The site on this target, a metal-sensitive transcriptional regulator from a Pseudomonadota bacterium, posed a mixed chemical problem. Its mostly helical surface put acidic side chains, arginines, hydrophobic patches and exposed glycines close together, so a binder had to cope with both charges as well as shape. All structures and changes in binding here were computed, not measured.

Target: MKKPSRKAPPGYVNPHADDNLEELPRLQRTIGQLDGVKRMIEERRHCYEVIYQLRAIQSALKALEGKILENHVDHLLDEVINHSQSARFKEKRDDLMNVVKGKLLIAP

Starting antibody Fv: VH: EVQLVESGGGLVQPGGSLRLSCAASGFTLSGDIMSWVRQAPGKGLEWVSVIFAAGNSYYADSVKGRFTISRHNSKNTLYLQMNSLRAEDTAVYYCARDFAELDVWGQGTTVTVSS VL: DIVMTQSPSFLSASVGDRVTITCRASQGIYYSLAWYQQKPGKAPKLLIYAARRLQSGVPSRFSGSGSGTEFTLTISSLQPEDFATYYCQQDSTYFYVTFGQGTKLEIK

Predicted structure:
């Protein structure tokens, strides 16, 4: 059984390793909005009010998803660059292209 | 242009009440997270309260039970009802929009609690 | 409660200097930190969010760094209009916010 290696070059530090942690403030705000929706349902608020808030939350989550995808694409681009002179170049390029194809197919 | 304008500040005696208003223009505040932040004379910033779009609200311990944040969506206006006022509540009060952080601030309204 | 401690409390510097202001959190907050500038008689202005991201319209001489418990605001070449008080702010949870005590920057 072959053993693939995905090790970065020695001394490499992923400059994007913490990028998703930077989205925590936005996620925290969305959690607060969801707490509000829970309270609206408990208070038996009109369904249109609840749906309106759920739509706002969906928009916020879509923005968060977009940023996380950007961070992932940036990571893959760095890996392509780091392997530009190695046997793994084609693998890293193909990883990036699969994300691009997936984004195009997922978009509304 | 996105803008926030506070009003309703003034001089009030200890134990009194005052309601601050924050009128929003250039955006609809009903879908946003809104905060009040205050600054005592010569002092730093102190967070006071936040209200989420669904109406859930949270308060700093120093004002909890005395202050109430609310909004009137059709008037596009945020309120801060301040009861049982104390001398230490003397400050400039800012309203602010919380998009990712406090990215839009009003110019502030001054509240003075003094005998 | 998460206590935010800034240092120094006062700083005097000349135009062109590189200035560094530090903010320390009493417990880990990942990247949930913002920096604000306040000029006398004015409302605060957001400079940096998510510890290191520059707000739109803020000059590139401002930068933020750090994570966890220790954070730094840097002005790479001080300008006369940078006379102000600077505040850090944490919001690692959706239901309370705390500010540092402020750093007053005076221009010689």
């Amino acid at each position: 059984m072959k053993k693939p290696s995905r090790k970065a070059p020695p001394g490499y530090v992923n400059p994007h390793a913490d990028d998703n942690l930077e989205e925590l403030p936005r996620l925290q705000r969305t959690i607060g909005q969801l707490d509000g929706v829970k309270r609206m349902i408990e208070e038996r608020r009109h369904c249109y009010e609840v749906i309106y808030q759920l739509r706002a939350i969906q928009s916020a989550l879509k923005a968060l998803e977009g940023k996380i995808l950007e961070n992932h694409v940036d990571h893959l681009l760095d890996e392509v660059i780091n392997h530009s002179q190695s046997a793994r170049f084609k693998e890293k390029r193909d990883d990036l292209m699969n994300v691009v194809k997936g984004k195009l197919l997922i978009a509304p | 242009e996105v803008q926030l304008v506070e009003s309703g500040g003034g001089l009030v005696q200890p134990g009194g009440s005052l309601r601050l208003s924050c009128a929003a223009s250039g955006f609809t505040l009903s879908g946003d997270i809104m905060s009040w932040v205050r600054q005592a004379p010569g002092k730093g910033l102190e967070w006071v309260s936040v209200i989420f779009a669904a109406g859930n609200s949270y308060y700093a311990d120093s004002v909890k039970g005395r202050f109430t944040i609310s909004r009137h969506n059709s008037k596009n206006t945020l309120y801060l009802q301040m009861n049982s006022l104390r001398a230490e509540d003397t400050a400039v009060y800012y309203c602010a929009r919380d998009f990712a952080e406090l990215d839009v601030w009003g110019q502030g309204t001054t509240v003075t609690v003094s005998s | 409660d998460i206590v935010m401690t800034q240092s120094p409390s006062f700083l005097s510097a000349s135009v062109g200097d590189r200035v560094t202001i530090t903010c320390r959190a009493s417990q880990g907050i990942y990247y949930s930190l913002a920096w604000y500038q306040q000029k006398p008689g004015k409302a605060p202005k957001l400079l940096i969010y998510a510890a290191r991201r520059l707000q739109s319209g803020v000059p590139s001489r401002f930068s933020g760094s750090g994570s966890g418990t220790e954070f730094t605001l840097t002005i790479s070449s001080l300008q006369p209009e940078d006379f102000a008080t600077y505040y850090c702010q944490q919001d690692s949870t959706y239901f309370y916010v705390t500010f540092g005590q402020g750093t007053k920057l005076e221009i010689k």

Binder residues are marked HC (heavy chain) or LC (light chain), and unmarked ones belong to the target. Numbering is sequential along each chain. Each candidate was made from the reference, the best design up to then, and compared with it.

## Candidate 1: HC S57R, LC S92L

HC S57 only grazed R39, and LC S92 grazed Q28. The variant was predicted to be about as able to bind as the reference. HC R57 found no lasting contact and LC L92 still only brushed Q28, suggesting that both positions were peripheral. Neither mutation was kept.

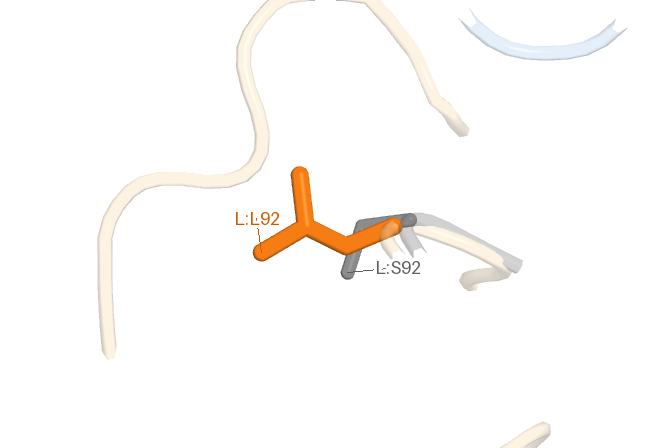
LC S92L, with the old side chain gray and the new one orange; target residues, blue in the close-ups, are too distant to appear here. Dashes in these pictures mark polar contacts in a single prediction; the text counts only contacts that most of the models share.

## Candidate 2: HC F52Y, LC Y31L

HC F52 lay against R29, G32 and Q33, while LC Y31 hydrogen-bonded to D18 and packed against D18, L21 and E22. The prediction was favorable, and the pair entered the reference. HC Y52 kept the ring's contacts, and LC L31 gave up D18 but held L21 and E22. HC A100 also reached P25, and the LC S92 backbone bonded to Q28. The fit may have tightened, but neither mutation could be credited alone.

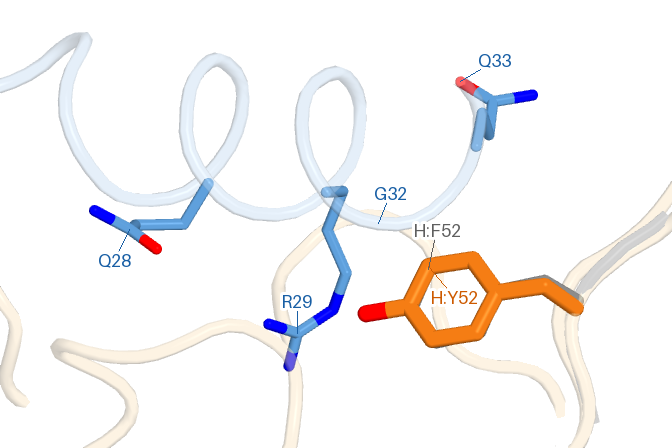
HC F52Y beside Q28, R29, G32 and Q33.

## Candidate 3: HC D98T, LC D91N

Both aspartates formed salt bridges with R29. The model suggested that replacing them left affinity lower than before. HC T98 had no stable contact, and LC N91 just brushed P25. HC E101 picked up R29, but apparently could not make up for the lost charges. The reference stood.

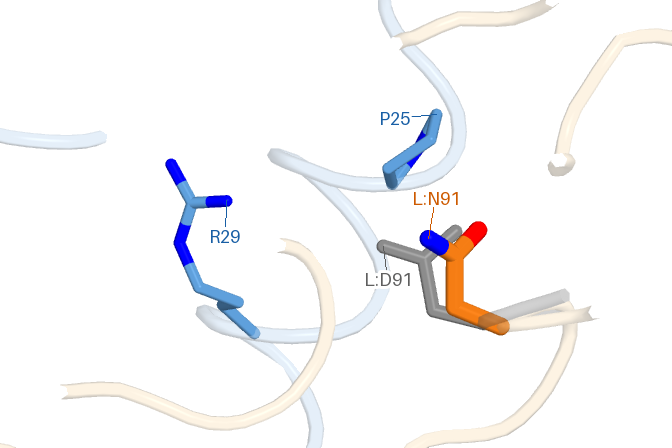
LC D91N near P25 and R29.

## Candidate 4: LC Y30R

LC Y30 rested on L21 and L24. Arginine there was predicted to make the antibody bind worse, and was dropped. It kept L24 but lost L21, probably because a flexible, charged chain covered the leucines less well than a broad ring.

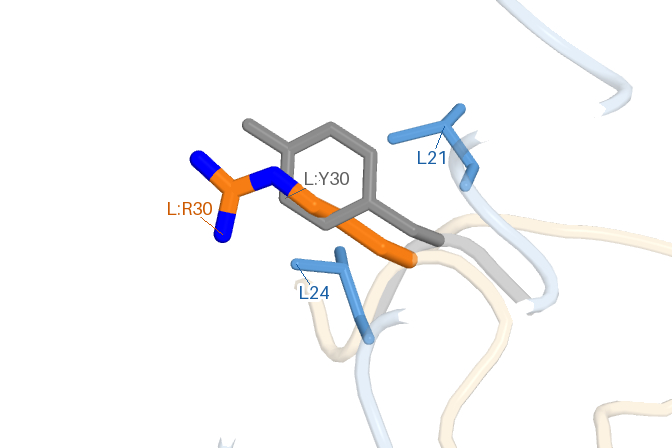
LC Y30R with L21 and L24.

## Candidate 5: LC R52H, LC T93Y

LC R52 made salt bridges to D19 and E22, and LC T93 lightly touched Q28 and R29. After these mutations, the complex was expected to form far less readily, and both were discarded. No reliable pose emerged. A shorter, mostly neutral histidine could have lost the salt bridges, or the tyrosine could have crowded the helix.

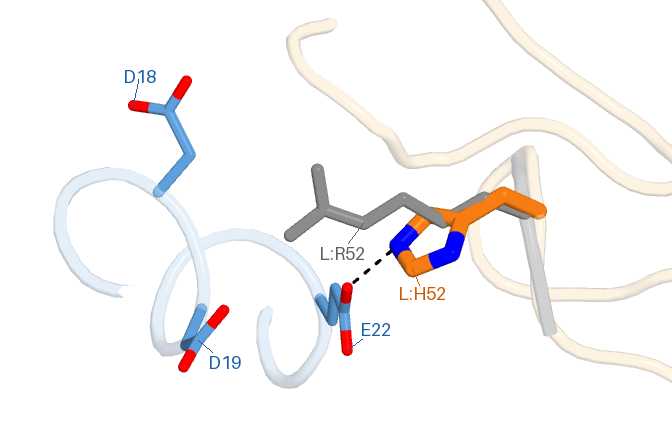
LC R52H by D18, D19 and E22.

## Candidate 6: HC F99I, HC A100K

HC F99 had no consistent contact, while HC A100 sat against P25 and hydrogen-bonded to R29 through its backbone. This variant was predicted to be much less able to bind, and was set aside. HC I99 grazed R29, and HC K100 kept the backbone bond but lost P25. A long cation near R26 and R29 was a plausible liability, though it was not tested alone.

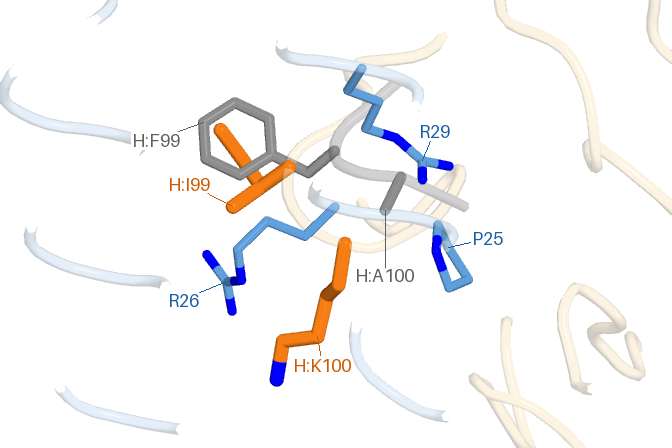
HC A100K and HC F99I around P25, R26 and R29.

## Candidate 7: LC L31P, LC D91T

LC L31 packed against L21 and E22, and LC D91 paired with R29. The computed effect was unfavorable, so the reference stayed. LC P31 held only L21, and LC T91 traded the salt bridge for packing on P25. LC Y30 also lost L24, hinting that proline had distorted that loop, although either mutation could have contributed.

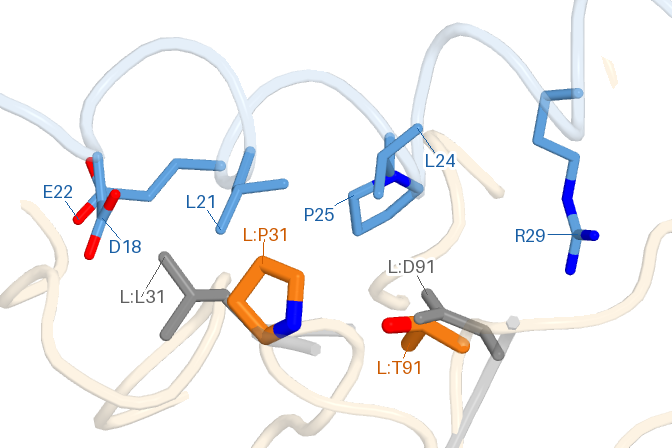
LC L31P and LC D91T with D18, L21, E22, L24, P25 and R29.

## Candidate 8: LC Y30L

LC Y30 still spanned L21 and L24. The model put affinity lower with leucine, which was not kept. Like arginine, it touched L24 and missed L21. Hydrophobicity alone therefore seemed insufficient, and the ring's size and shape probably mattered.

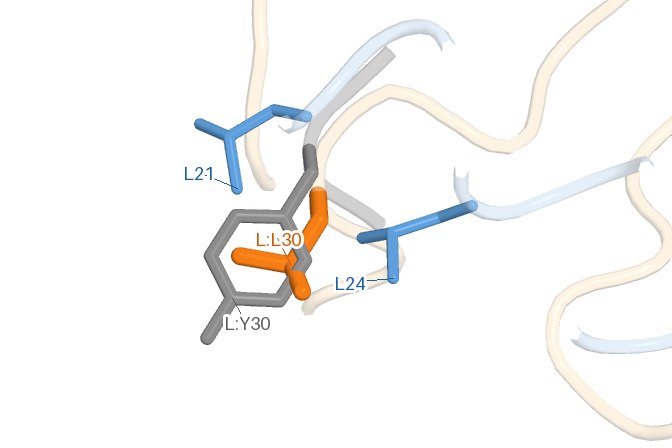
LC Y30L facing L21 and L24.

## Candidate 9: HC Y52R

HC Y52 covered R29, G32 and Q33. The mutant was predicted to bind far worse and was rejected. It could not be placed confidently on the target. Glycine leaves a flat opening on a helix that suits a ring, and arginine likely filled it poorly while bringing positive charge next to R29.

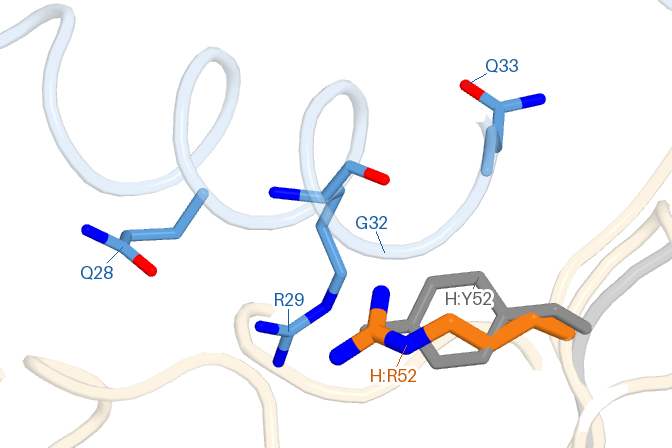
HC Y52R laid onto the earlier pose, with Q28, R29, G32 and Q33.

## Candidate 10: HC A53P, HC A54P

HC A53 skimmed Q53, and HC A54 packed against G36, M40 and Q53. With both prolines, the modelled complex formed more readily, and this became the reference. HC P54 kept those contacts and added Q33, which HC P53 also brushed. The prolines may have stiffened the loop in a suitable shape while adding a little packing surface.

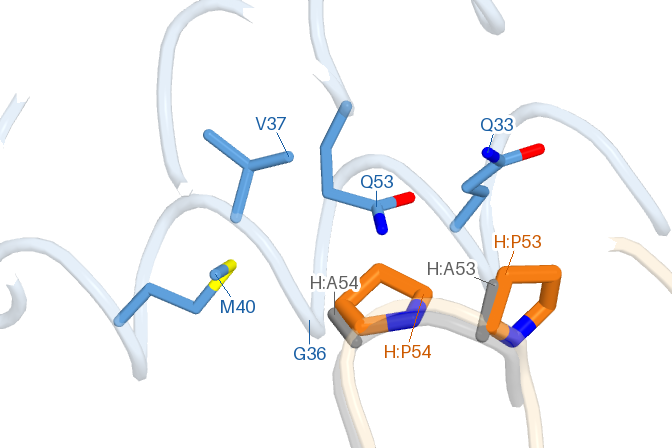
HC A54P and HC A53P against Q33, G36, V37, M40 and Q53.

## Candidate 11: LC Y94L

LC Y94 lay across I31, G32 and D35, with a backbone hydrogen bond to Q28. Leucine was predicted to leave the antibody far less able to bind, and was not adopted. No dependable pose was found. A branched side chain probably could not replace a flat ring over G32.

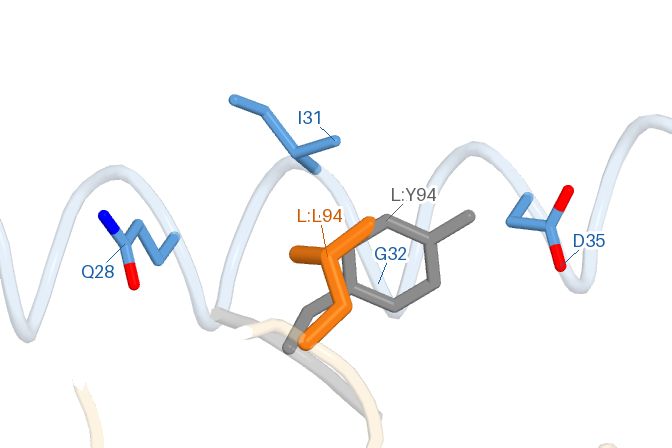
LC Y94L near Q28, I31, G32 and D35.

## Candidate 12: LC D91T

In the current reference, LC D91 no longer bridged to R29 and only skimmed P25. Threonine was computed to be favorable and was carried forward. It packed against P25 and made a backbone hydrogen bond to R29. LC T93 gained a similar bond, LC S32 reached P25, and HC F99 met R26. A small neutral residue apparently seated better than an unpaired charge. Candidate 7's loss may thus have reflected LC P31, or the salt bridge still present in that earlier reference.

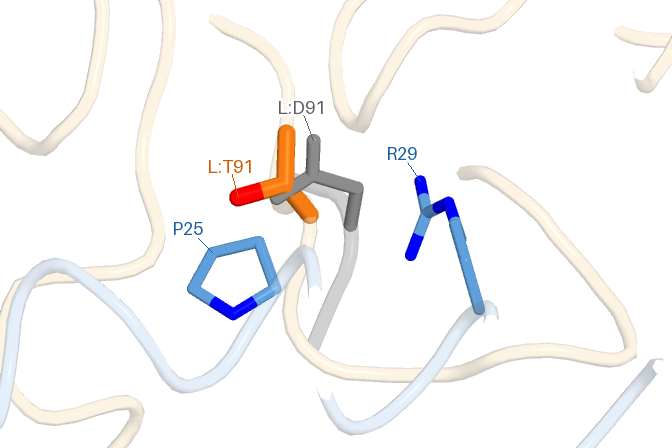
LC D91T next to P25 and R29.

## Candidate 13: HC Y52S

The HC Y52 ring still sat over R29, G32 and Q33. The model suggested far lower affinity with serine, so tyrosine stayed. The pose was too uncertain to read. Since a small neutral residue fared as badly as arginine, losing the ring was the likeliest common cause.

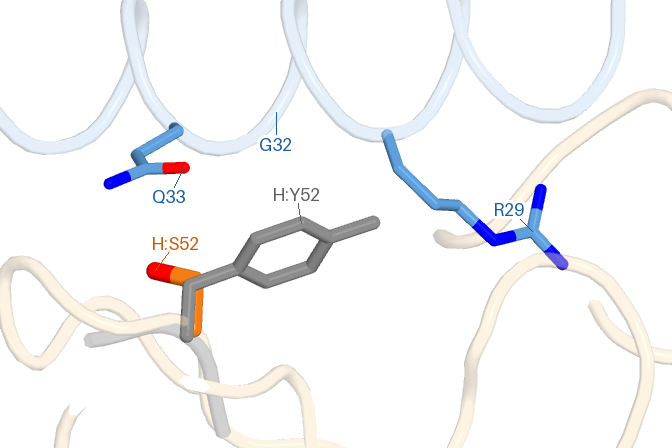
HC Y52S superimposed on the earlier pose, with R29, G32 and Q33.

## Candidate 14: HC S57T, LC R53L

HC S57 was at the fringe of R39, while LC R53 formed salt bridges with D19 and E22. The pair was predicted to make binding much worse and was discarded. It yielded no trustworthy pose. HC position 57 had tolerated arginine in candidate 1, so the lost LC charge was the stronger suspect, though unproven.

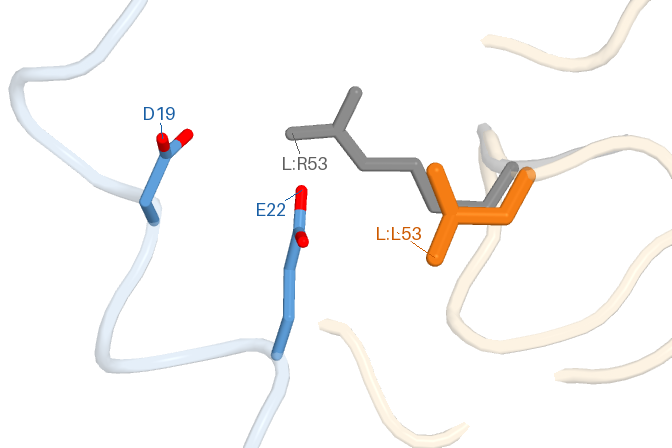
LC R53L laid onto the earlier pose, beside D19 and E22.

## Candidate 15: HC F99K, LC S32K

HC F99 leaned on R26, and LC S32 on P25. With two lysines, the complex was expected to form less readily, and the reference held. HC K99 lost steady contact, while LC K32 touched L24 and P25. The backbone bonds from HC A100 and LC T91 to R29 disappeared, as did the bridge from LC R53 to D19. Extra bulk and positive charge near the target's arginines may have shifted the fit.

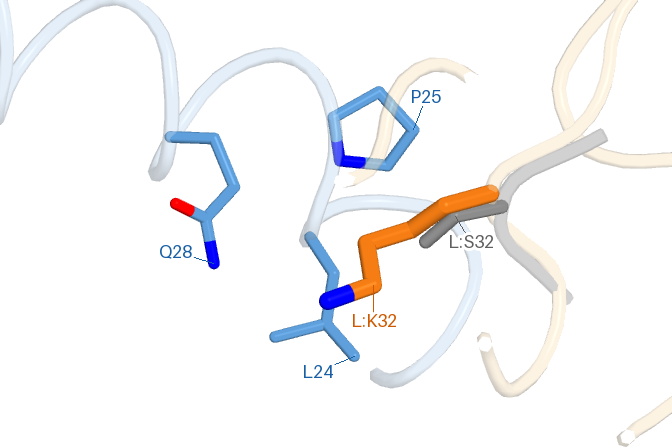
LC S32K with L24, P25 and Q28.

## Candidate 16: HC F99V, LC Y94F

HC F99 contacted R26, and LC Y94 covered Q28, I31, G32 and D35. The variant was predicted to be about as able to bind, and did not replace the reference. HC V99 lost R26, while LC F94 kept all the tyrosine's packing. Unless the effects cancelled, both the R26 contact and the hydroxyl were dispensable.

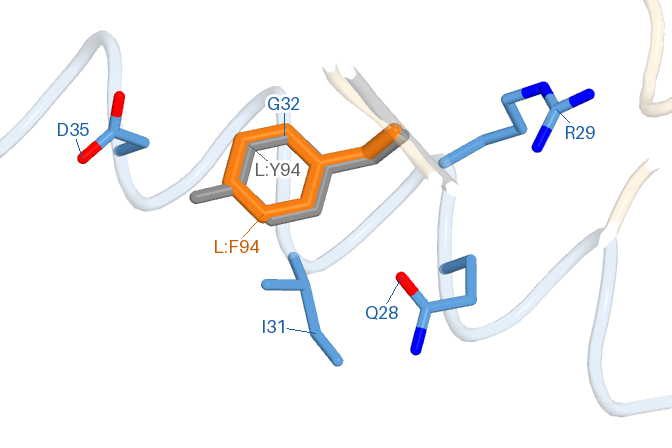
LC Y94F over Q28, R29, I31, G32 and D35.

## Candidate 17: HC N56V, LC T91G

HC N56 hydrogen-bonded to the G32 backbone and packed against G36 and R39. LC T91 touched P25 and bonded to R29 through its backbone. The computed result was strongly unfavorable, and neither mutation was kept. No credible pose remained to separate the causes: valine lacked the hydrogen-bonding amide, and glycine removed the side chain that had met P25.

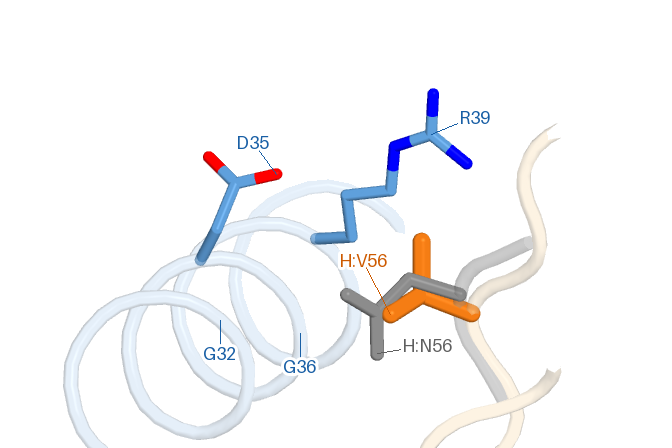
HC N56V among G32, D35, G36 and R39.

## What the predictions favored

The best design was candidate 12, carrying HC F52Y, A53P and A54P with LC Y31L and D91T. It was predicted to bind far better than the start, with moderate confidence in the modelled interface.

Final design: VH: EVQLVESGGGLVQPGGSLRLSCAASGFTLSGDIMSWVRQAPGKGLEWVSVIYPPGNSYYADSVKGRFTISRHNSKNTLYLQMNSLRAEDTAVYYCARDFAELDVWGQGTTVTVSS VL: DIVMTQSPSFLSASVGDRVTITCRASQGIYLSLAWYQQKPGKAPKLLIYAARRLQSGVPSRFSGSGSGTEFTLTISSLQPEDFATYYCQQTSTYFYVTFGQGTKLEIK

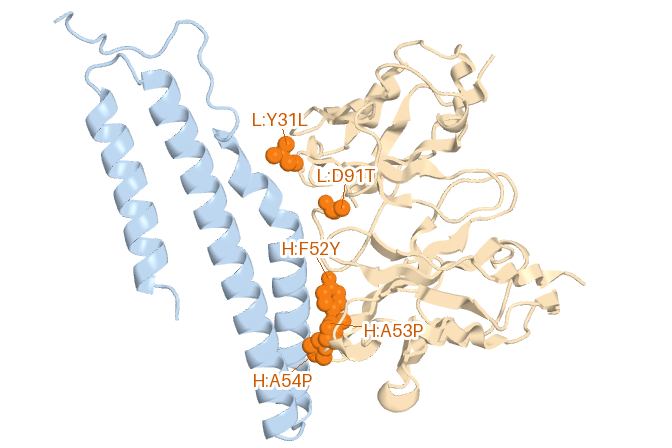
The final complex, with the target pale blue, the binder pale orange and the side chains changed from the start as orange spheres.

The predictions favored aromatic rings at HC 52 and LC 94, both lying over G32, and at LC 30, spanning L21 and L24. Replacing any of these with a nonaromatic residue lowered predicted binding. They also favored prolines at HC 53 and 54 near Q33, G36 and M40, and a small neutral threonine at LC 91 against P25 once its salt bridge had gone.

Paired mutations gave less certain support for arginines at LC 52 and 53 facing D19 and E22, aspartate at HC 98 facing R29, asparagine at HC 56 bonding to G32, and leucine at LC 31 against L21. HC 57 and LC 92 looked permissive. Beyond losing the rings, the things to avoid appeared to be stripping positive charge from the residues facing the acidic patch and adding long cations around P25, R26 and R29.